# Side-chain substitutions in an antibody Fv against a PaaI family thioesterase

Target, a PaaI family thioesterase from Actinomycetes: MTGTTSKVEQSLGPYVEHLGLQFEQVSPDRVIAGWSVRGDLLQPHGILHGGVHCAVVESVASVAADCWLGDRGMVVGVSNATDFFLPATAANGRLTSTALPVHRGATHQVWVVETVDAVGSLVARGQVRLQNLR

Starting Fv, with heavy (HC) and light (LC) chains each numbered sequentially: VH: EVQLVQSGAEVKKPGESLKISCKGSGYTVTFREAHWVRQAPGQRLEWMGSIYISSGIPAYNQKFKDRFVFSLDTSVSTAYLQISSLKAEDTAVYYCAREDENLREYWGQGTTVTVSS VL: DIQMTQSPSSVSASVGDRVTITCSASQGKYVSINWYQQKPGKAPKLLIYHDDKLASGVPSRFSGSGSGTDFTLTISSLQPEDFATYYCQYVFYEPLTFGGGTKLEIK

All structures and binding effects described here, however plausible, were computed rather than measured.

## HC Ser55 to Thr and LC Tyr93 to Ser

Upon these substitutions, the complex was predicted to form less readily than with the parent, the best design so far (here, the starting Fv). In CDR-H2, Ser55 had hydrogen-bonded to target Glu24, while Tyr93 in CDR-L3 had lain against target Val8, Val26 and Cys67. The variant could not be placed reliably, but serine would probably leave that hydrophobic patch uncovered.

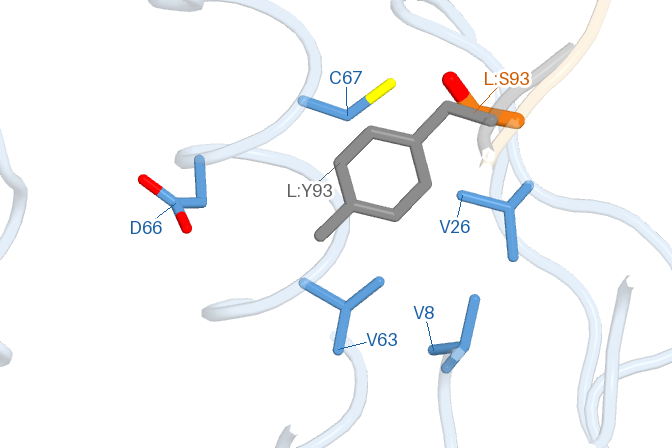
LC Tyr93 (gray) to Ser (orange), with target Val8, Val26, Val63, Asp66 and Cys67 (blue). Dashes in these pictures mark polar contacts in a single prediction; some don't hold up in repeat predictions, and the text doesn't count them.

## HC Tyr52 to Arg and LC Tyr30 to Trp

With this pair, the modelled complex seemed more loosely bound. Tyr52 in CDR-H2 had rested on target Glu24, and Tyr30 in CDR-L1 had both touched and hydrogen-bonded to target Asp66. Tryptophan is larger and has its donor elsewhere on the ring, so it may not reproduce that bond, though the new geometry was uncertain.

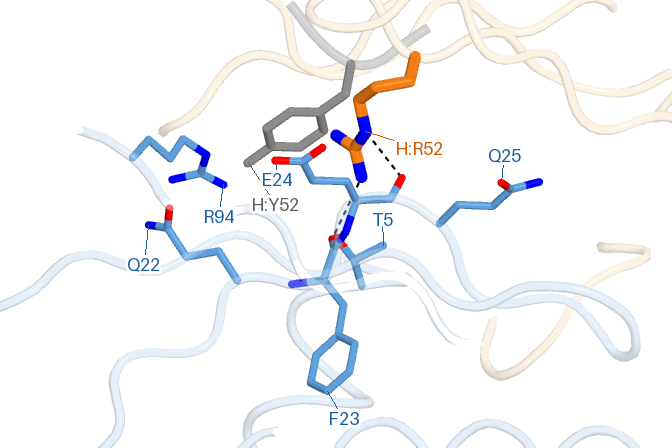
HC Tyr52 to Arg, with target Gln22, Phe23, Glu24 and Arg94.

## LC Tyr30 to Phe, Ser32 to Arg and Tyr93 to Arg

This mutant was expected to bind far less avidly than the parent. No dependable structure emerged, but each change carried a chemical risk. Phe30 lacked the hydroxyl for bonding to target Asp66, Arg32 put a positive charge where serine had touched target Lys7, and Arg93 replaced the ring covering target Val8, Val26 and Cys67.

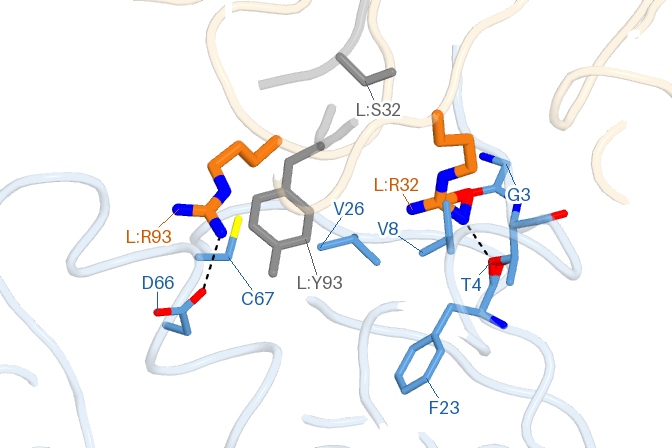
LC Tyr93 to Arg and Ser32 to Arg, with target Thr4, Val8, Val26, Asp66 and Cys67.

## LC Glu94 to Ala

The Ala94 variant showed improved predicted binding and became the parent. Glu94 in CDR-L3 had lain along target Gln25 and Val26, sharing a backbone hydrogen bond with the latter, whereas alanine only grazed Val26. Elsewhere, HC Glu33 gained a hydrogen bond to target Thr5 and HC Val37 reached target Met1, while bonds to target Met1, Thr4 and Arg30 disappeared. These mixed changes did not clearly explain the gain.

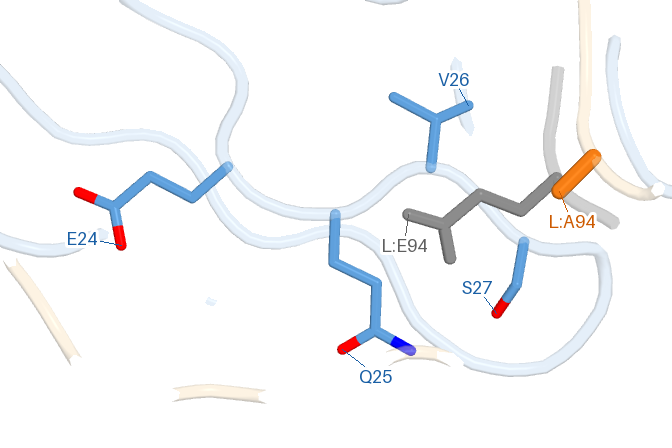
LC Glu94 to Ala, with target Glu24, Gln25, Val26 and Ser27.

## LC Phe92 to Leu

Upon this substitution, the complex was predicted to form far less readily. Phe92 in CDR-L3 had covered Lys7, Val8 and Ser11 on the target's N-terminal helix. The variant's binding mode was unresolved, but since leucine is also hydrophobic, this lone change suggested that the breadth and flatness of the ring mattered.

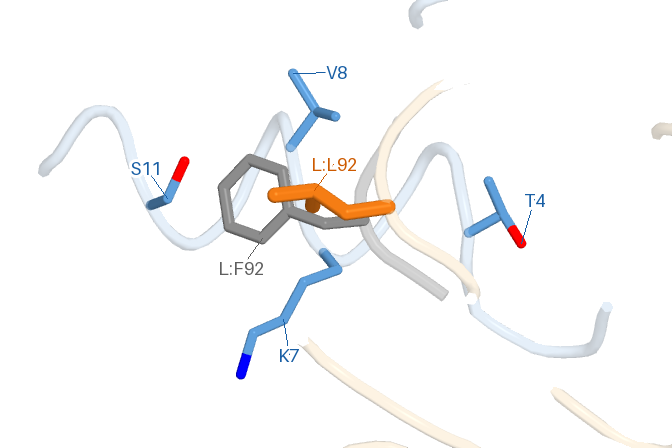
LC Phe92 to Leu, with target Thr4, Lys7, Val8 and Ser11.

## HC Tyr52 to Trp and Ile57 to Gln

With these CDR-H2 changes, the modelled complex seemed much more loosely bound. Tryptophan enlarged the ring beside target Glu24, and glutamine put a polar amide where Ile57 had met target Ile32. Crowding or the loss of a hydrophobic pairing could have been responsible; the model was too uncertain to tell.

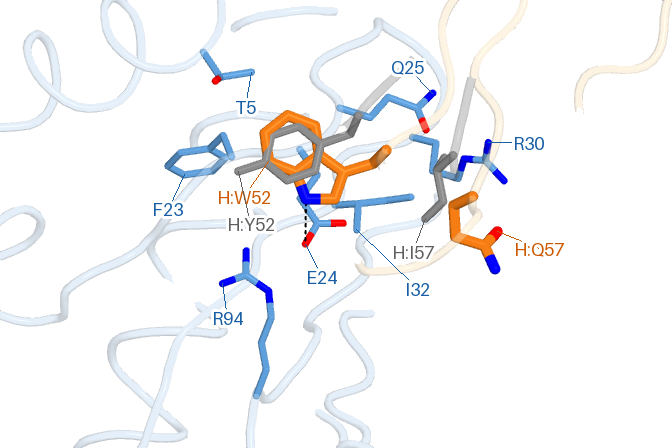
HC Tyr52 to Trp and Ile57 to Gln, with target Glu24, Gln25, Arg30 and Ile32.

## HC Glu99 to Tyr, LC Val91 to Leu and LC Leu96 to Tyr

This mutant was expected to bind far less avidly than the parent. Glu99 in CDR-H3 had touched target Thr2 and bonded to the Gly3 backbone. In CDR-L3, Val91 had brushed the same N-terminal segment, and Leu96 had contacted target Met1 and Thr4. Enlarging all three may have overfilled the space around this tail, although no reliable placement was found.

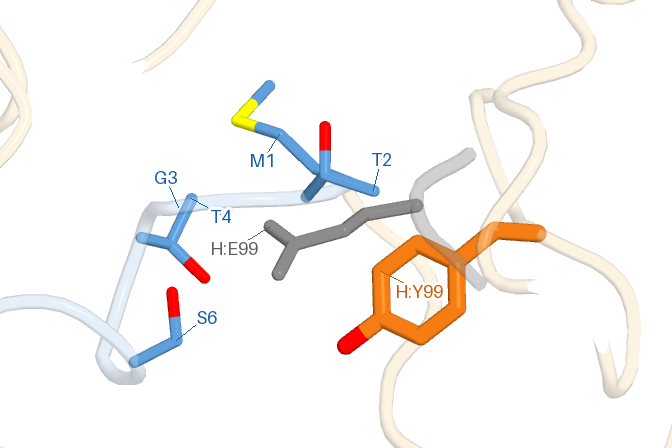
HC Glu99 to Tyr, with target Met1, Thr2, Gly3, Thr4 and Ser6.

## HC Glu33 to Ser and His35 to Thr

This CDR-H1 variant showed reduced predicted binding. Glu33 had hydrogen-bonded to target Thr5 and His35 had touched target Met1, but neither shorter replacement kept a stable contact. HC Val37 also lost Met1. New bonds from HC Ser54 to target Glu24 and from LC Ala94 to target Val26 apparently did not compensate.

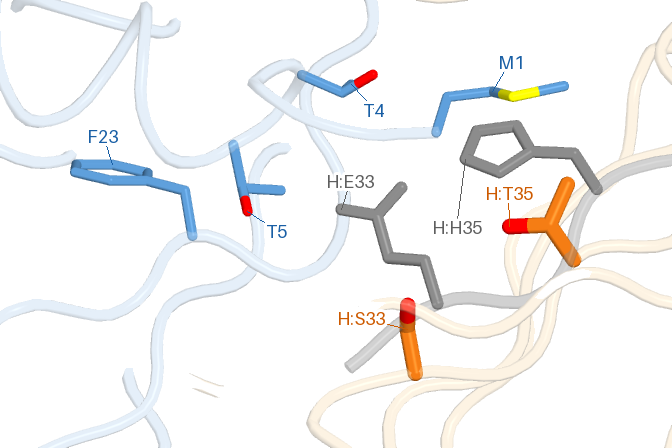
HC Glu33 to Ser and His35 to Thr, with target Met1, Thr4, Thr5 and Phe23.

## HC Glu33 to His and Ser54 to Glu

Upon these substitutions, the complex was predicted to form far more readily, and the variant became the parent. His33 gave up the hydrogen bond to target Thr5 but stayed against it and bonded to the target Glu24 backbone. In CDR-H2, where Ser54 had made no lasting contact, Glu54 formed a salt bridge with target Arg94. LC Ala94 also gained a backbone bond to target Val26.

In effect, a negative charge moved from near an acidic stretch of the target to beside an arginine. That plausibly helped, but neither substitution was tested alone.

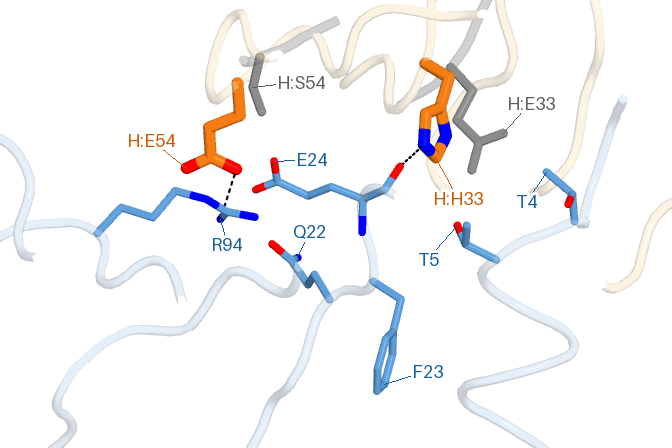
HC Glu33 to His and Ser54 to Glu, with target Thr5, Phe23, Glu24 and Arg94.

## HC His33 to Ile, HC Ala59 to Met and LC Val91 to Arg

With these changes, the modelled complex seemed much more loosely bound. An isoleucine side chain cannot supply the hydrogen bond that His33 had made to the target Glu24 backbone. Methionine added bulk where Ala59 had met target Gln25, and arginine added length and charge where Val91 had met target Thr4. Without a trustworthy structure, the cause remained open.

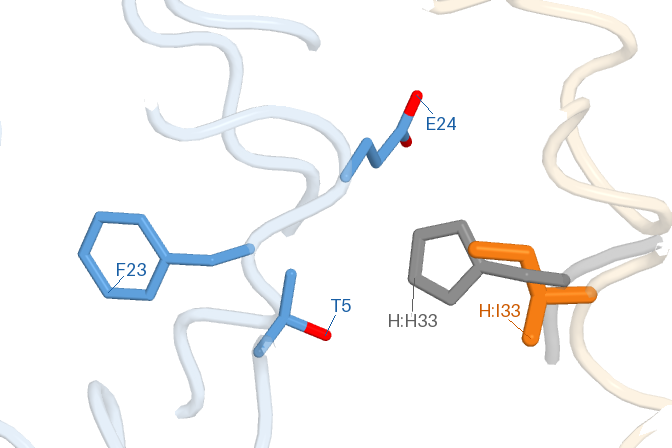
HC His33 to Ile, overlaid on the parent's pose, with target Thr5, Phe23 and Glu24.

## HC Tyr52 to Thr, LC Asn34 to Ser and LC Leu96 to Tyr

This mutant was expected to bind far less avidly than the parent. Thr52 still touched target Glu24, but Ser34 lost asparagine's hydrogen bond to the target Thr2 backbone, and Tyr96 kept target Thr4 while losing Met1. HC His33 also lost its Thr5 contact and its bond to Glu24. Despite new bonds to target Met1 and Ser6, the hold on the N-terminal segment was probably poorer.

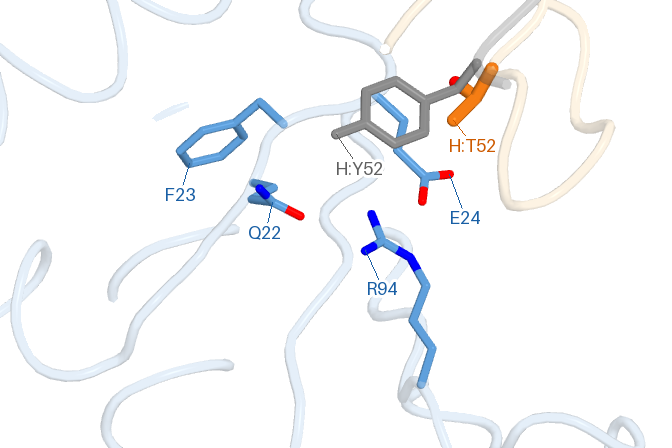
HC Tyr52 to Thr, with target Gln22, Phe23, Glu24 and Arg94.

## HC His35 to Met, HC Tyr52 to Lys and LC Leu96 to Tyr

This variant showed greatly reduced predicted binding. His35 and Leu96 had both bordered target Met1, and Tyr52 had rested on target Glu24. Lysine might seem a natural partner for that glutamate, but the complex could not be modelled with confidence. Tyr96 had now appeared in three large predicted losses, making it suspect, although it never came alone.

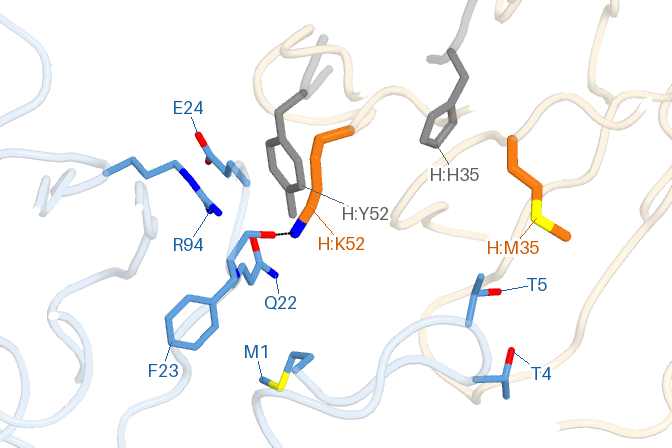
HC Tyr52 to Lys and His35 to Met, with target Met1, Thr5, Glu24 and Arg94.

## HC Leu103 to Asn

Upon this CDR-H3 substitution, the complex was predicted to form less readily. Asparagine touched target Thr2 as leucine had, but added no hydrogen bond, and LC Tyr36 and Gln89 lost their bonds to the target Met1 backbone. Placing a polar group at the interface without a partner may have been the cost.

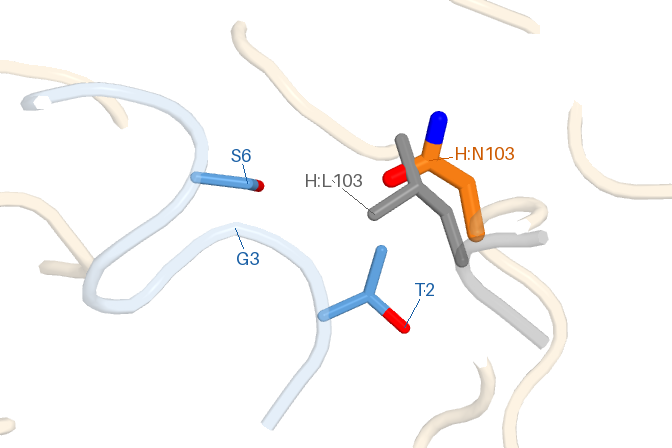
HC Leu103 to Asn, with target Thr2, Gly3 and Ser6.

## HC Glu105 to Asp

With this shorter acid in CDR-H3, the modelled complex seemed more loosely bound. Asp105 kept glutamate's hydrogen bonds to target Met1 and Thr2, added one to Thr2 through its own backbone, and shifted its packing from Thr2 to Met1. LC Gln89 lost its bond to Met1, but the contacts offered no clear explanation.

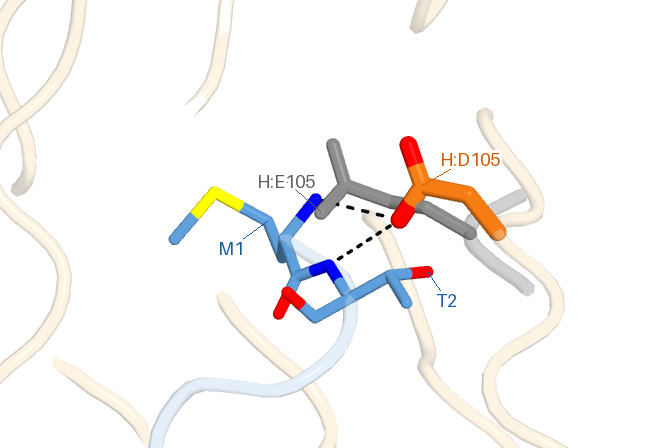
HC Glu105 to Asp, with target Met1 and Thr2.

## HC Ser55 to Asn

The Asn55 mutant was expected to bind far less avidly than the parent. It kept the hydrogen bond to target Glu24, and HC Arg32 gained one to the target Phe23 backbone. However, LC Gln89 and Ala94 lost their bonds to target Met1 and Val26. The larger side chain may have nudged the whole Fv, though the size of the loss was hard to explain.

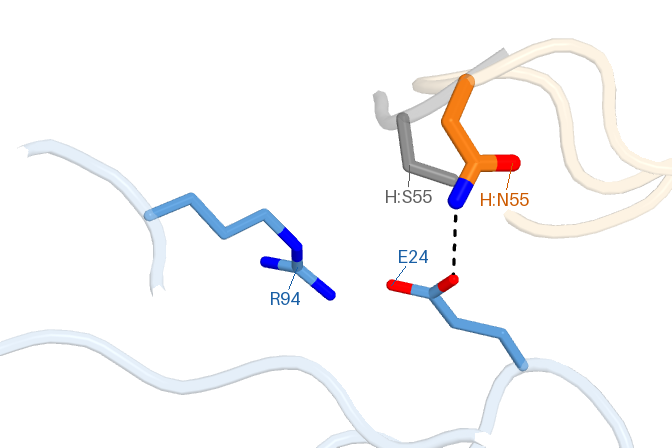
HC Ser55 to Asn, with target Glu24 and Arg94.

## HC Leu103 to Glu, HC Glu105 to Asp and LC Ala94 to Glu

This variant showed improved predicted binding and became the parent. Where leucine had only touched target Thr2, Glu103 also bonded to Thr2 through its backbone and formed hydrogen bonds to target Ser6 and the Gly3 backbone. Asp105 bonded to and lay against both target Met1 and Thr2. The restored LC Glu94 bonded to target Gln25 and stretched along Val26 and Ser27. LC Tyr36 and Gln89 lost their Met1 bonds.

Unlike Asn103, Glu103 found polar partners, perhaps through its longer reach, but its contribution was not isolated. Asp105 alone had been unfavorable, and Ala94 had earlier outranked Glu94, so a substitution's value may depend on the rest of the design.

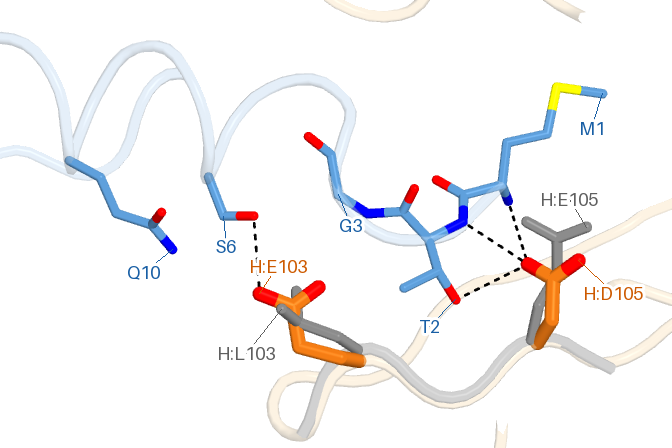
HC Glu105 to Asp and Leu103 to Glu, with target Met1, Thr2, Gly3 and Ser6.

## HC Tyr52 to Arg, LC Gly28 to Leu and LC Ser32 to Thr

Upon these substitutions, the complex was predicted to form far less readily. In CDR-L1, Leu28 made a backbone bond to target Asp71, which glycine had only skimmed, and Thr32 kept the contact with target Lys7. Arg52 stayed on target Glu24 and bonded to Gln22, but came close to target Arg94. That repulsion, along with HC Val37 and Glu99 losing target Met1, may have outweighed the gains, including a salt bridge from LC Lys29 to target Asp66.

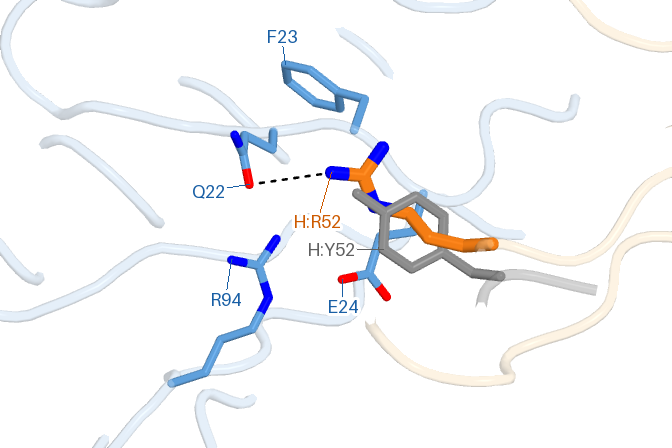
HC Tyr52 to Arg, with target Gln22, Phe23, Glu24 and Arg94.

## The final design

The best design carried HC Glu33 to His, Ser54 to Glu, Leu103 to Glu and Glu105 to Asp, with the LC back at its starting sequence. Its interface was modelled confidently, and its predicted binding was far better than that of the starting Fv.

Final sequence: VH: EVQLVQSGAEVKKPGESLKISCKGSGYTVTFRHAHWVRQAPGQRLEWMGSIYIESGIPAYNQKFKDRFVFSLDTSVSTAYLQISSLKAEDTAVYYCAREDENERDYWGQGTTVTVSS VL: DIQMTQSPSSVSASVGDRVTITCSASQGKYVSINWYQQKPGKAPKLLIYHDDKLASGVPSRFSGSGSGTDFTLTISSLQPEDFATYYCQYVFYEPLTFGGGTKLEIK

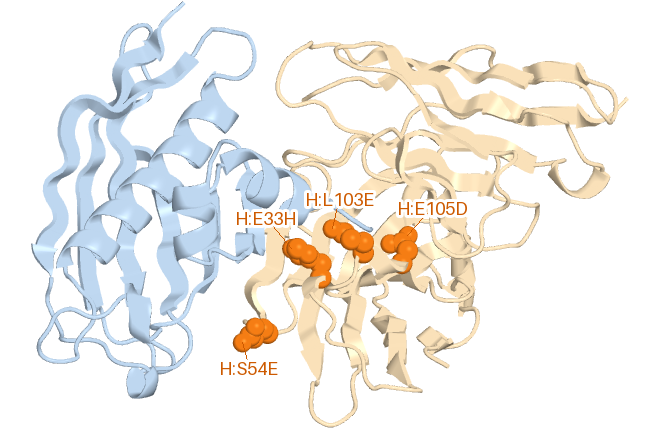
The final complex, with the target in pale blue, the Fv in pale orange and side chains that differ from the start as orange spheres.

## What the target wants from a binder

At the target's N-terminal tail, the predictions favored a snug pocket with polar partners for the exposed backbone. HC His35, Val37, Trp47 and Trp107 surrounded target Met1, while HC Glu103 and Asp105 and LC Asn34 and His50 supplied hydrogen bonds. Combinations adding bulk at HC 99, LC 91 or LC 96 fared poorly.

Along the following helix, they favored aromatic cover: LC Phe92 on target Lys7 and Val8, and LC Tyr93 across target Val8, Val26 and Cys67. Nearby, LC Tyr30 provided a donor for target Asp66.

Around target Glu24 and Arg94, they favored histidine at HC 33, an acid at HC 54 and a small serine at HC 55, with HC Ile57 against target Ile32. Every variant replacing HC Tyr52 ranked lower, though always alongside other changes.

The predictions argued against positive charge near target Arg94, unpartnered polar groups at HC 103, and assuming that a conservative substitution such as LC Phe92 to Leu is harmless.